User: The target is a bacterial transcriptional regulator of the PadR-like family: MIRKELVAASAEPLILSLLARGESYGYAIIQEIKTRSGNRMGWTDGMLYPVLHRLERKGQIKSRWAEAENGRKRKYYFLKKDGKKALEEHDEHWAMVHAALSGLRKERYV

The starting design is a 77-residue minibinder: SALQDARDALEFWEQYGPEDDEDAEYGKQFVSYLIKVARGEIEAPEDPSDFGELSPEVAGMTFEEFLEYARREIAAL

This is the structural model for those sequences.
Amino acid sequence: MIRKELVAASAEPLILSLLARGESYGYAIIQEIKTRSGNRMGWTDGMLYPVLHRLERKGQIKSRWAEAENGRKRKYYFLKKDGKKALEEHDEHWAMVHAALSGLRKERYV
Amino acid sequence: SALQDARDALEFWEQYGPEDDEDAEYGKQFVSYLIKVARGEIEAPEDPSDFGELSPEVAGMTFEEFLEYARREIAAL
């Protein structure tokens, strides 16, 4: 399992990345993160929904209610323009960390 | 599980705190909802968005008072 600190640090860019591929909803987001992490990252509703709420308040995502089959409501989330900008920044920062670690790792094997 | 959801949500709000009063109100509503689901008082919808009304007691709490209250309620489960 991935350490809690990394889960927390990656939560926003993971959600934004998934929504860049198209709209989604809570359960689907959880399943996608689980699958893409090789089952090493298990999110709960308690972890997911506070992050979604904050992203929406920051104007990075938006939501819309839709009626699912059988009359139940389902909340779909969509990436907004400011969310695309935030994702690009997240991508840059993660790339910087990766490059620094990769460089030092190569030095250990010289 | 609903109990683990409630624990995770409480931990989130304890760690990050509310950004403003609206965020604090959301936190009280969401955590209260998860506690009710964990107690079996309500069924969990597929997408939680309408958490119902807070009790007068909880509605009158500051956010710090609410976190302590929620910790005790979750510990009792």
């Amino acid at each position: 399992m991935i350490r809690k600190e990394l889960v927390a640090a990656s939560a926003e860019p993971l959600i934004l990345s998934l929504l860049a591929r198209g709209e989604s909803y809570g359960y689907a987001i959880i399943q996608e993160i689980k699958t893409r992490s090789g089952n090493r990252m298990g999110w709960t509703d308690g972890m997911l929904y506070p992050v979604l709420h904050r992203l929406e308040r920051k104007g990075q995502i938006k939501s819309r209610w839709a009626e699912a089959e059988n009359g139940r409501k389902r909340k779909y989330y969509f990436l907004k323009k400011d969310g695309k900008k935030a994702l690009e920044e997240h991508d840059e920062h993660w790339a910087m960390v990766h490059a620094a670690l990769s460089g030092l790792r190569k030095e250990r094997y010289v | 599980s609903a109990l683990q959801d409630a624990r995770d949500a409480l931990e989130f709000w304890e760690q990050y705190g509310p950004e403003d009063d609206e965020d604090a109100e959301y936190g009280k509503q969401f955590v209260s909802y998860l506690i009710k689901v964990a107690r079996g008082e309500i069924e969990a919808p597929e997408d939680p968005s309408d958490f119902g009304e807070l009790s007068p007691e909880v509605a009158g709490m500051t956010f710090e008072e609410f976190l302590e209250y929620a910790r005790r309620e979750i510990a009792a489960l």

Where do they meet?

Advisor: The binder's first two helices and the loop between them cover target residues from Thr44 to Arg57, while a later loop reaches the strands carrying target Trp65 and Arg74. All structures and binding outcomes here come from computation, not measurement.

User: Binder Glu22, in helix 2, rests against target Arg57 and forms a salt bridge with it. Does Glu22Ile enhance binding?

Advisor: No, predicted binding is unaltered. Isoleucine still touches the arginine, so this salt bridge seems dispensable. The starting design stays.

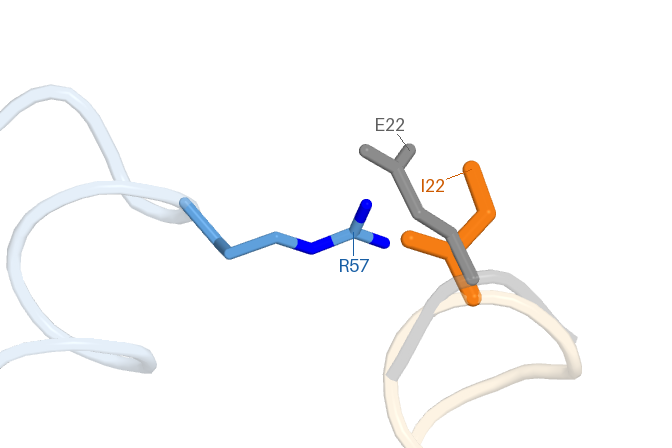
Glu22Ile beside target Arg57, with the old side chain gray, the new one orange and target residues blue. Dashes in these pictures mark polar contacts in a single prediction; the discussion ignores those that don't recur across predictions.

User: Binder Pro45 sits in a loop with no steady target contact. Assess whether Pro45Glu damages binding.

Advisor: It doesn't; predicted binding improves, making this the best design so far. The glutamate has no steady partner either, but the backbone of binder Glu46 gains a hydrogen bond to target Tyr49, while binder Ser49 leaves target Trp65. Removing the rigid proline may let the loop settle differently.

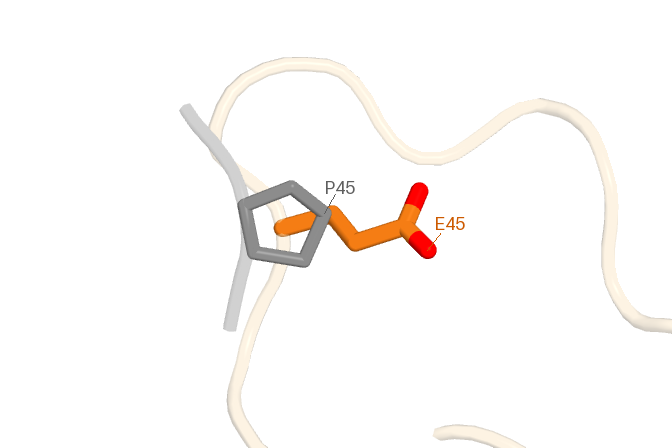
Pro45Glu, with no target residue close enough to draw.

User: Binder Asp20, in the loop after helix 1, pairs with target Arg57. How does Asp20Ile look for binding?

Advisor: Unremarkable, with predicted binding unchanged, so Asp20 stays. Isoleucine lies against target Arg57, and binder Asp23 gains a salt bridge to that arginine as binder Glu22 loses its own. The neighboring acids may cover for one another.

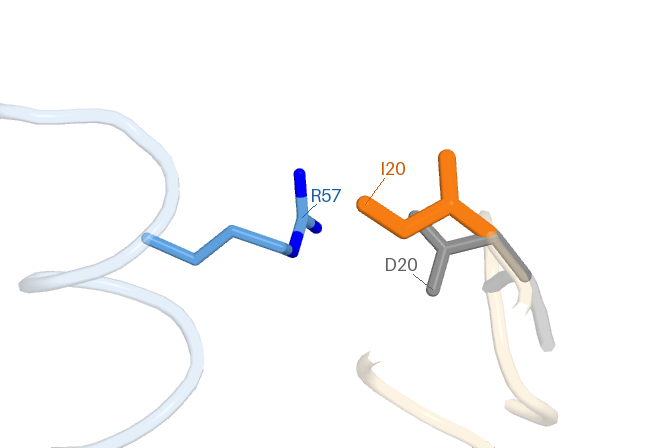
Asp20Ile with target Arg57.

User: Binder Tyr16, in helix 1, touches target Ala8. Does Tyr16Trp push affinity up or down?

Advisor: Neither direction, the prediction suggests. Tryptophan meets the same alanine, so the larger ring apparently adds nothing and is not kept.

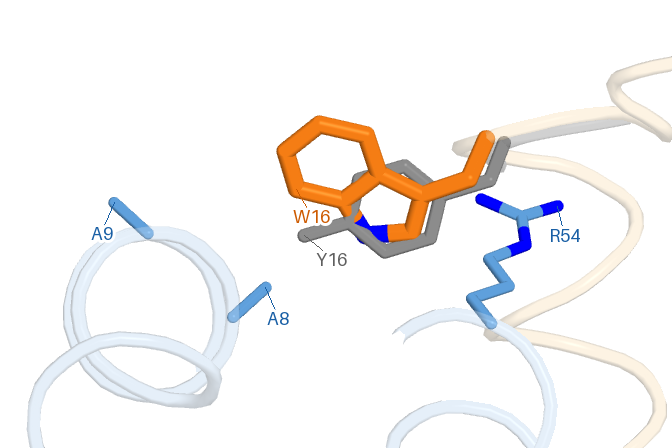
Tyr16Trp with target Ala8, Ala9 and Arg54.

User: Binder loop residue Pro18 only grazes target Arg54. If we swap in Pro18Tyr, does the binder hold on any differently?

Advisor: Not really; the modelled hold is the same. Tyrosine also just brushes the arginine, offering no new contact, and is set aside.

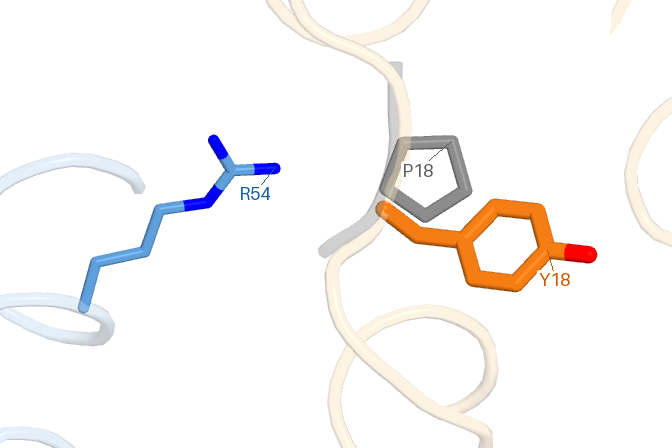
Pro18Tyr with target Arg54.

User: Binder Tyr26, in helix 2, lies against target His53 and hydrogen-bonds to the backbone of target Tyr49. Does Tyr26Met enhance binding?

Advisor: No, it reduces predicted binding, so tyrosine stays. No reliable bound arrangement emerges, leaving the new contacts unknown. A flexible chain may be a poor replacement for the flat ring.

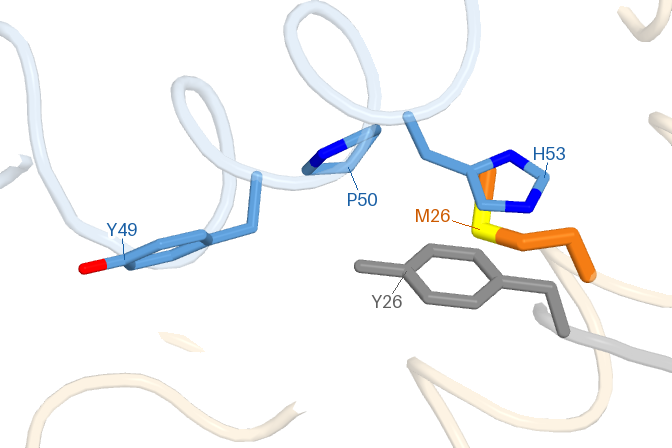
Tyr26Met with target Tyr49, Pro50 and His53.

User: Binder Glu22 currently hydrogen-bonds to target His53 as well as pairing with target Arg57. Assess whether Glu22Trp damages binding.

Advisor: It does; predicted binding suffers, and the binder's placement becomes uncertain. Since isoleucine is tolerated here, tryptophan's bulk is a likelier cause than the lost charge. Glu22 remains.

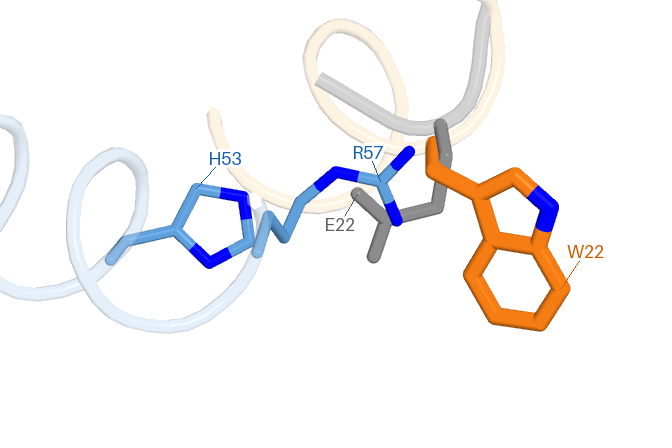
Glu22Trp with target His53 and Arg57.

User: Binder Asp5, in helix 1, sits close to target Asp45. How does Asp5Ser look for binding?

Advisor: Very promising: predicted binding improves greatly. Serine lightly touches target Thr44, Asp45 and Gly46, so the gain probably comes from removing repulsion between two negative charges. Asp5Ser joins Pro45Glu in the best design so far.

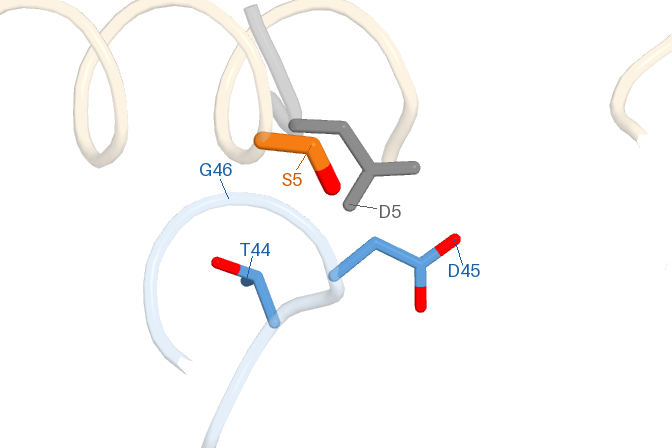
Asp5Ser with target Thr44, Asp45 and Gly46.

User: Binder Asp8, in helix 1, hydrogen-bonds to target Thr44 and nestles against it and target Gly46 and Met47. In your opinion, does Asp8Tyr push affinity up or down?

Advisor: Down, and steeply, in the prediction. Tyrosine keeps only the packing against target Thr44, and binder Asp47 loses contact with target Trp65, Arg74 and Lys75. The ring may be too large for this snug polar spot, shifting the binder. Asp8 stays.

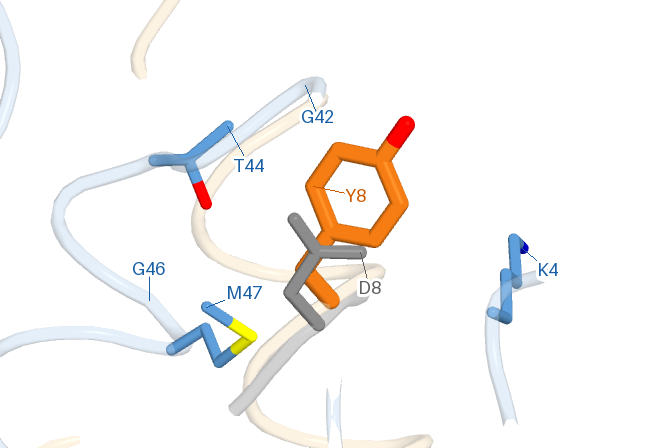
Asp8Tyr with target Lys4, Gly42, Thr44, Gly46 and Met47.

User: Back to binder Tyr26, which contacts target His53 and Tyr49. If we swap in Tyr26His, does the binder hold on any differently?

Advisor: Yes, it is predicted to lose much of its hold, so tyrosine remains. There is no trustworthy structure to read, but the smaller ring may be unable to span both partners.

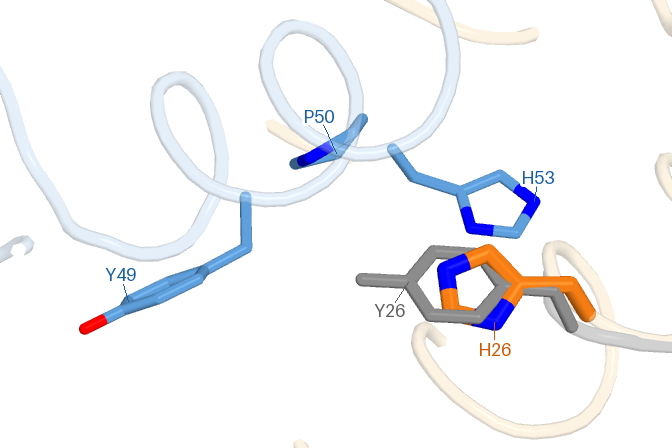
Tyr26His with target Tyr49, Pro50 and His53.

User: Binder Phe30, in helix 2, presses against target Asp45, Gly46, Tyr49 and Pro50. Does Phe30Tyr enhance binding?

Advisor: No, it reduces predicted binding. Tyrosine keeps most of the packing and hydrogen-bonds to the backbone of target Asp45. Binder Ser5 also bonds to that aspartate, while binder Asp8 leaves target Gly46. Burying a hydroxyl may cost more than the new bonds repay, so Phe30 stays.

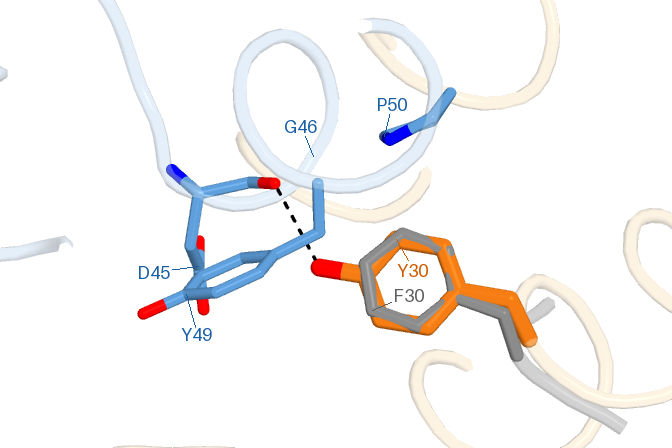
Phe30Tyr with target Asp45, Gly46, Tyr49 and Pro50.

User: Binder Glu11, in helix 1, forms a salt bridge with target Lys4. Assess whether Glu11Asp damages binding.

Advisor: It doesn't; computed binding is stable. The shorter acid keeps the bridge, perhaps because lysine is flexible enough to follow. Glu11 is retained.

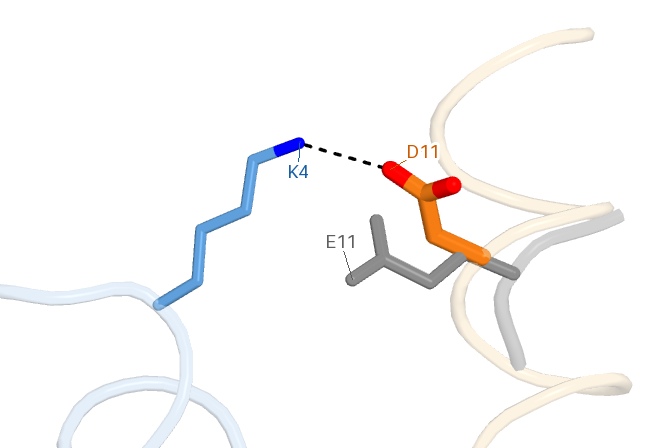
Glu11Asp with target Lys4.

User: How does Tyr26Gln look, putting an amide where the binder's ring meets target His53 and Tyr49?

Advisor: Poor; predicted binding deteriorates sharply, and the binder cannot be placed with confidence. Glutamine can form hydrogen bonds but presumably lacks the ring's reach and broad face. It is not kept.

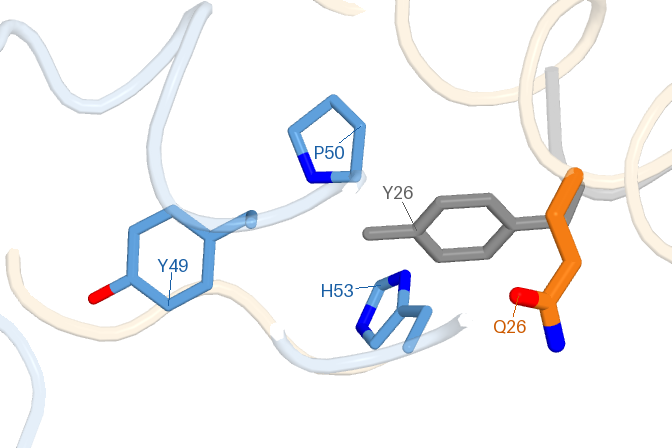
Tyr26Gln with target Tyr49, Pro50 and His53.

User: Tyr26Glu replaces that same ring, by target His53 and Tyr49, with an acid. Does it push affinity up or down?

Advisor: Far down, by prediction, again without a dependable structure. A negative charge apparently cannot stand in for the ring, even with target Arg57 nearby. Tyr26 stays.

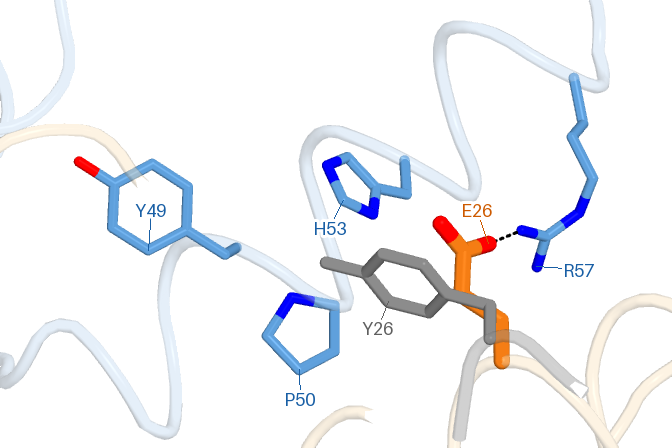
Tyr26Glu with target Tyr49, Pro50, His53 and Arg57.

User: Binder Tyr16 now only skims target Ala8 and Arg54. If we swap in Tyr16Gln, does the binder hold on any differently?

Advisor: Yes, it is predicted to hold on better. Glutamine merely brushes target Arg54, so the contacts don't explain the gain. Tyr16Gln is added to the best design so far.

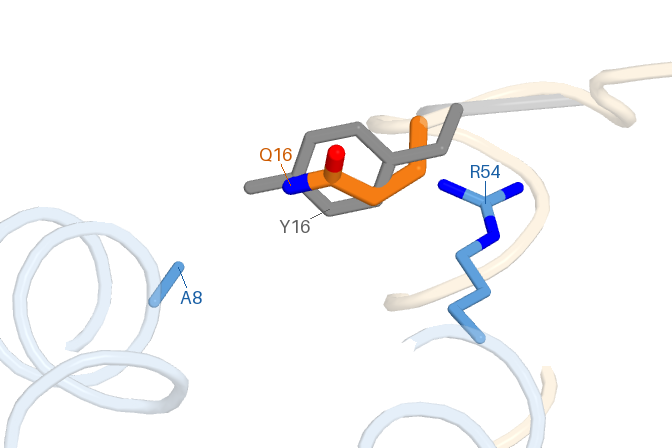
Tyr16Gln with target Ala8 and Arg54.

User: In this design, binder Tyr26 still meets target His53 and the backbone of target Tyr49. Does Tyr26His enhance binding here?

Advisor: No, it reduces predicted binding again. This time histidine is modelled against target His53, without the backbone hydrogen bond, which fits the idea of a ring too short for the site. Tyrosine is retained.

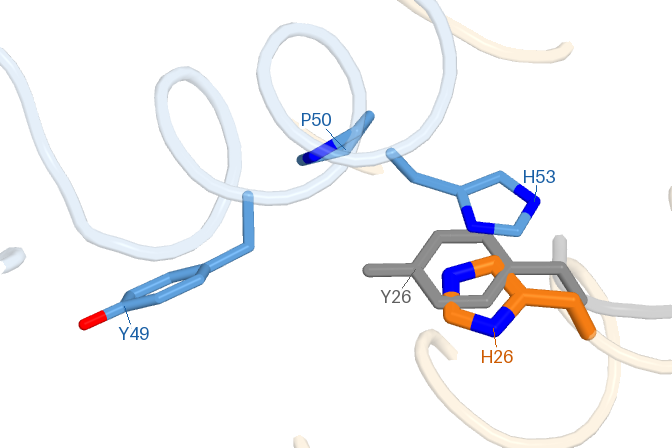
Tyr26His in the Gln16 design, with target Tyr49, Pro50 and His53.

User: Binder Pro18 still makes only glancing contact with target Arg54. Assess whether Pro18Ala damages binding.

Advisor: It doesn't; predicted binding improves, giving a new best design so far. Alanine hardly touches the arginine either. Binder Ser5 gains a hydrogen bond to the backbone of target Gly46, while binder Tyr26 loses its bond to target Tyr49. A small residue may help the loop relax, though losing proline cannot be the whole story, since tyrosine brings no gain here.

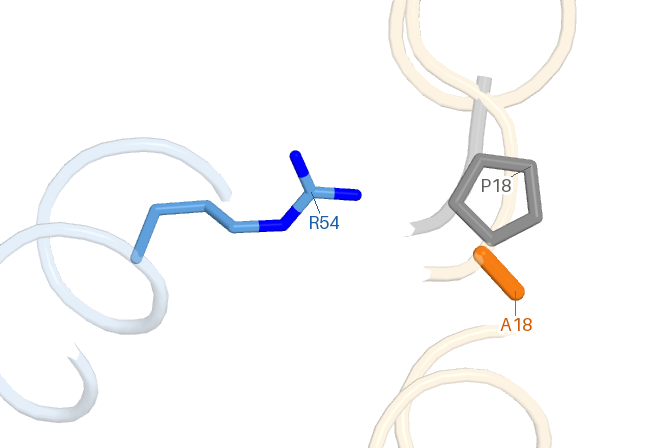
Pro18Ala with target Arg54.

User: Binder Phe12, in helix 1, lies across target Pro50 and Arg54. How does Phe12Asp look for binding?

Advisor: Poor; predicted binding deteriorates. Aspartate still touches target Pro50 and forms a salt bridge with target Arg54. Among other shifts, however, that arginine loses its hydrogen bond to the backbone of binder Gly17 and its packing with binder Glu19. The ring probably helps position the arginine against the loop, and Phe12 stays.

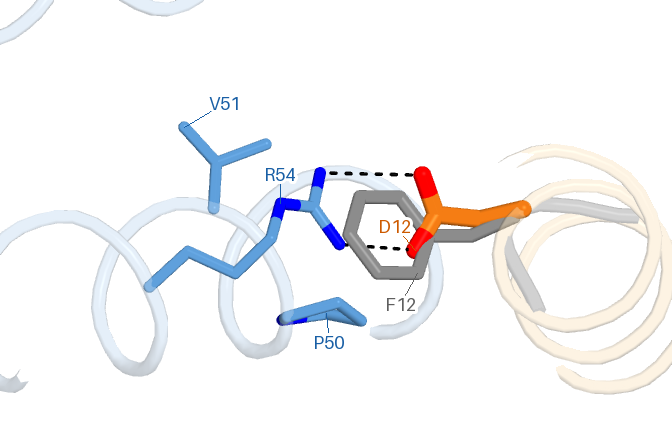
Phe12Asp with target Pro50, Val51 and Arg54.

User: Which design is best overall?

Advisor: The one combining Asp5Ser, Tyr16Gln, Pro18Ala and Pro45Glu, which is predicted to bind far better than the start and has a confidently modelled interface. Its sequence is: SALQSARDALEFWEQQGAEDDEDAEYGKQFVSYLIKVARGEIEAEEDPSDFGELSPEVAGMTFEEFLEYARREIAAL

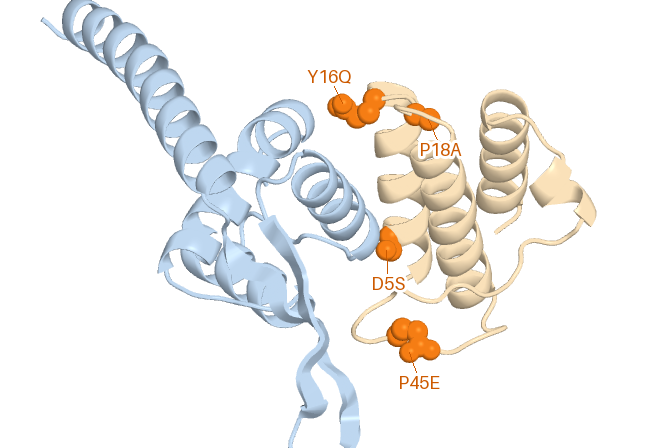
The final complex, with the target pale blue, the binder pale orange and side chains that differ from the start as orange spheres.

User: What does this target want from a binder?

Advisor: The predictions favor an aromatic center: binder Phe12 on target Pro50 and Arg54, binder Phe30 on target Gly46, Tyr49 and Pro50, and binder Tyr26 on target His53. Every replacement tried for that tyrosine fares worse, and its ring may matter more than its hydrogen bond, which the final design lacks.

Around this center they favor a small acid at binder position 8, bonded to target Thr44, and acids facing the target's positive charges. Binder Glu11 pairs with target Lys4, binder Glu19, Asp20, Glu22 and Asp23 share target Arg54 and Arg57, and binder Glu46 meets target Arg72 and Arg74. The charge at either binder position 20 or 22 appears expendable on its own. At the binder's edges, the preferences are glutamine at 16, alanine at 18 and glutamate at 45.

Next to target Asp45, the predictions favor a small, neutral serine over an acid at binder position 5. They also argue against bulky rings at binder positions 8 and 22, an added hydroxyl at 30, and trading the ring at 12 for a salt bridge.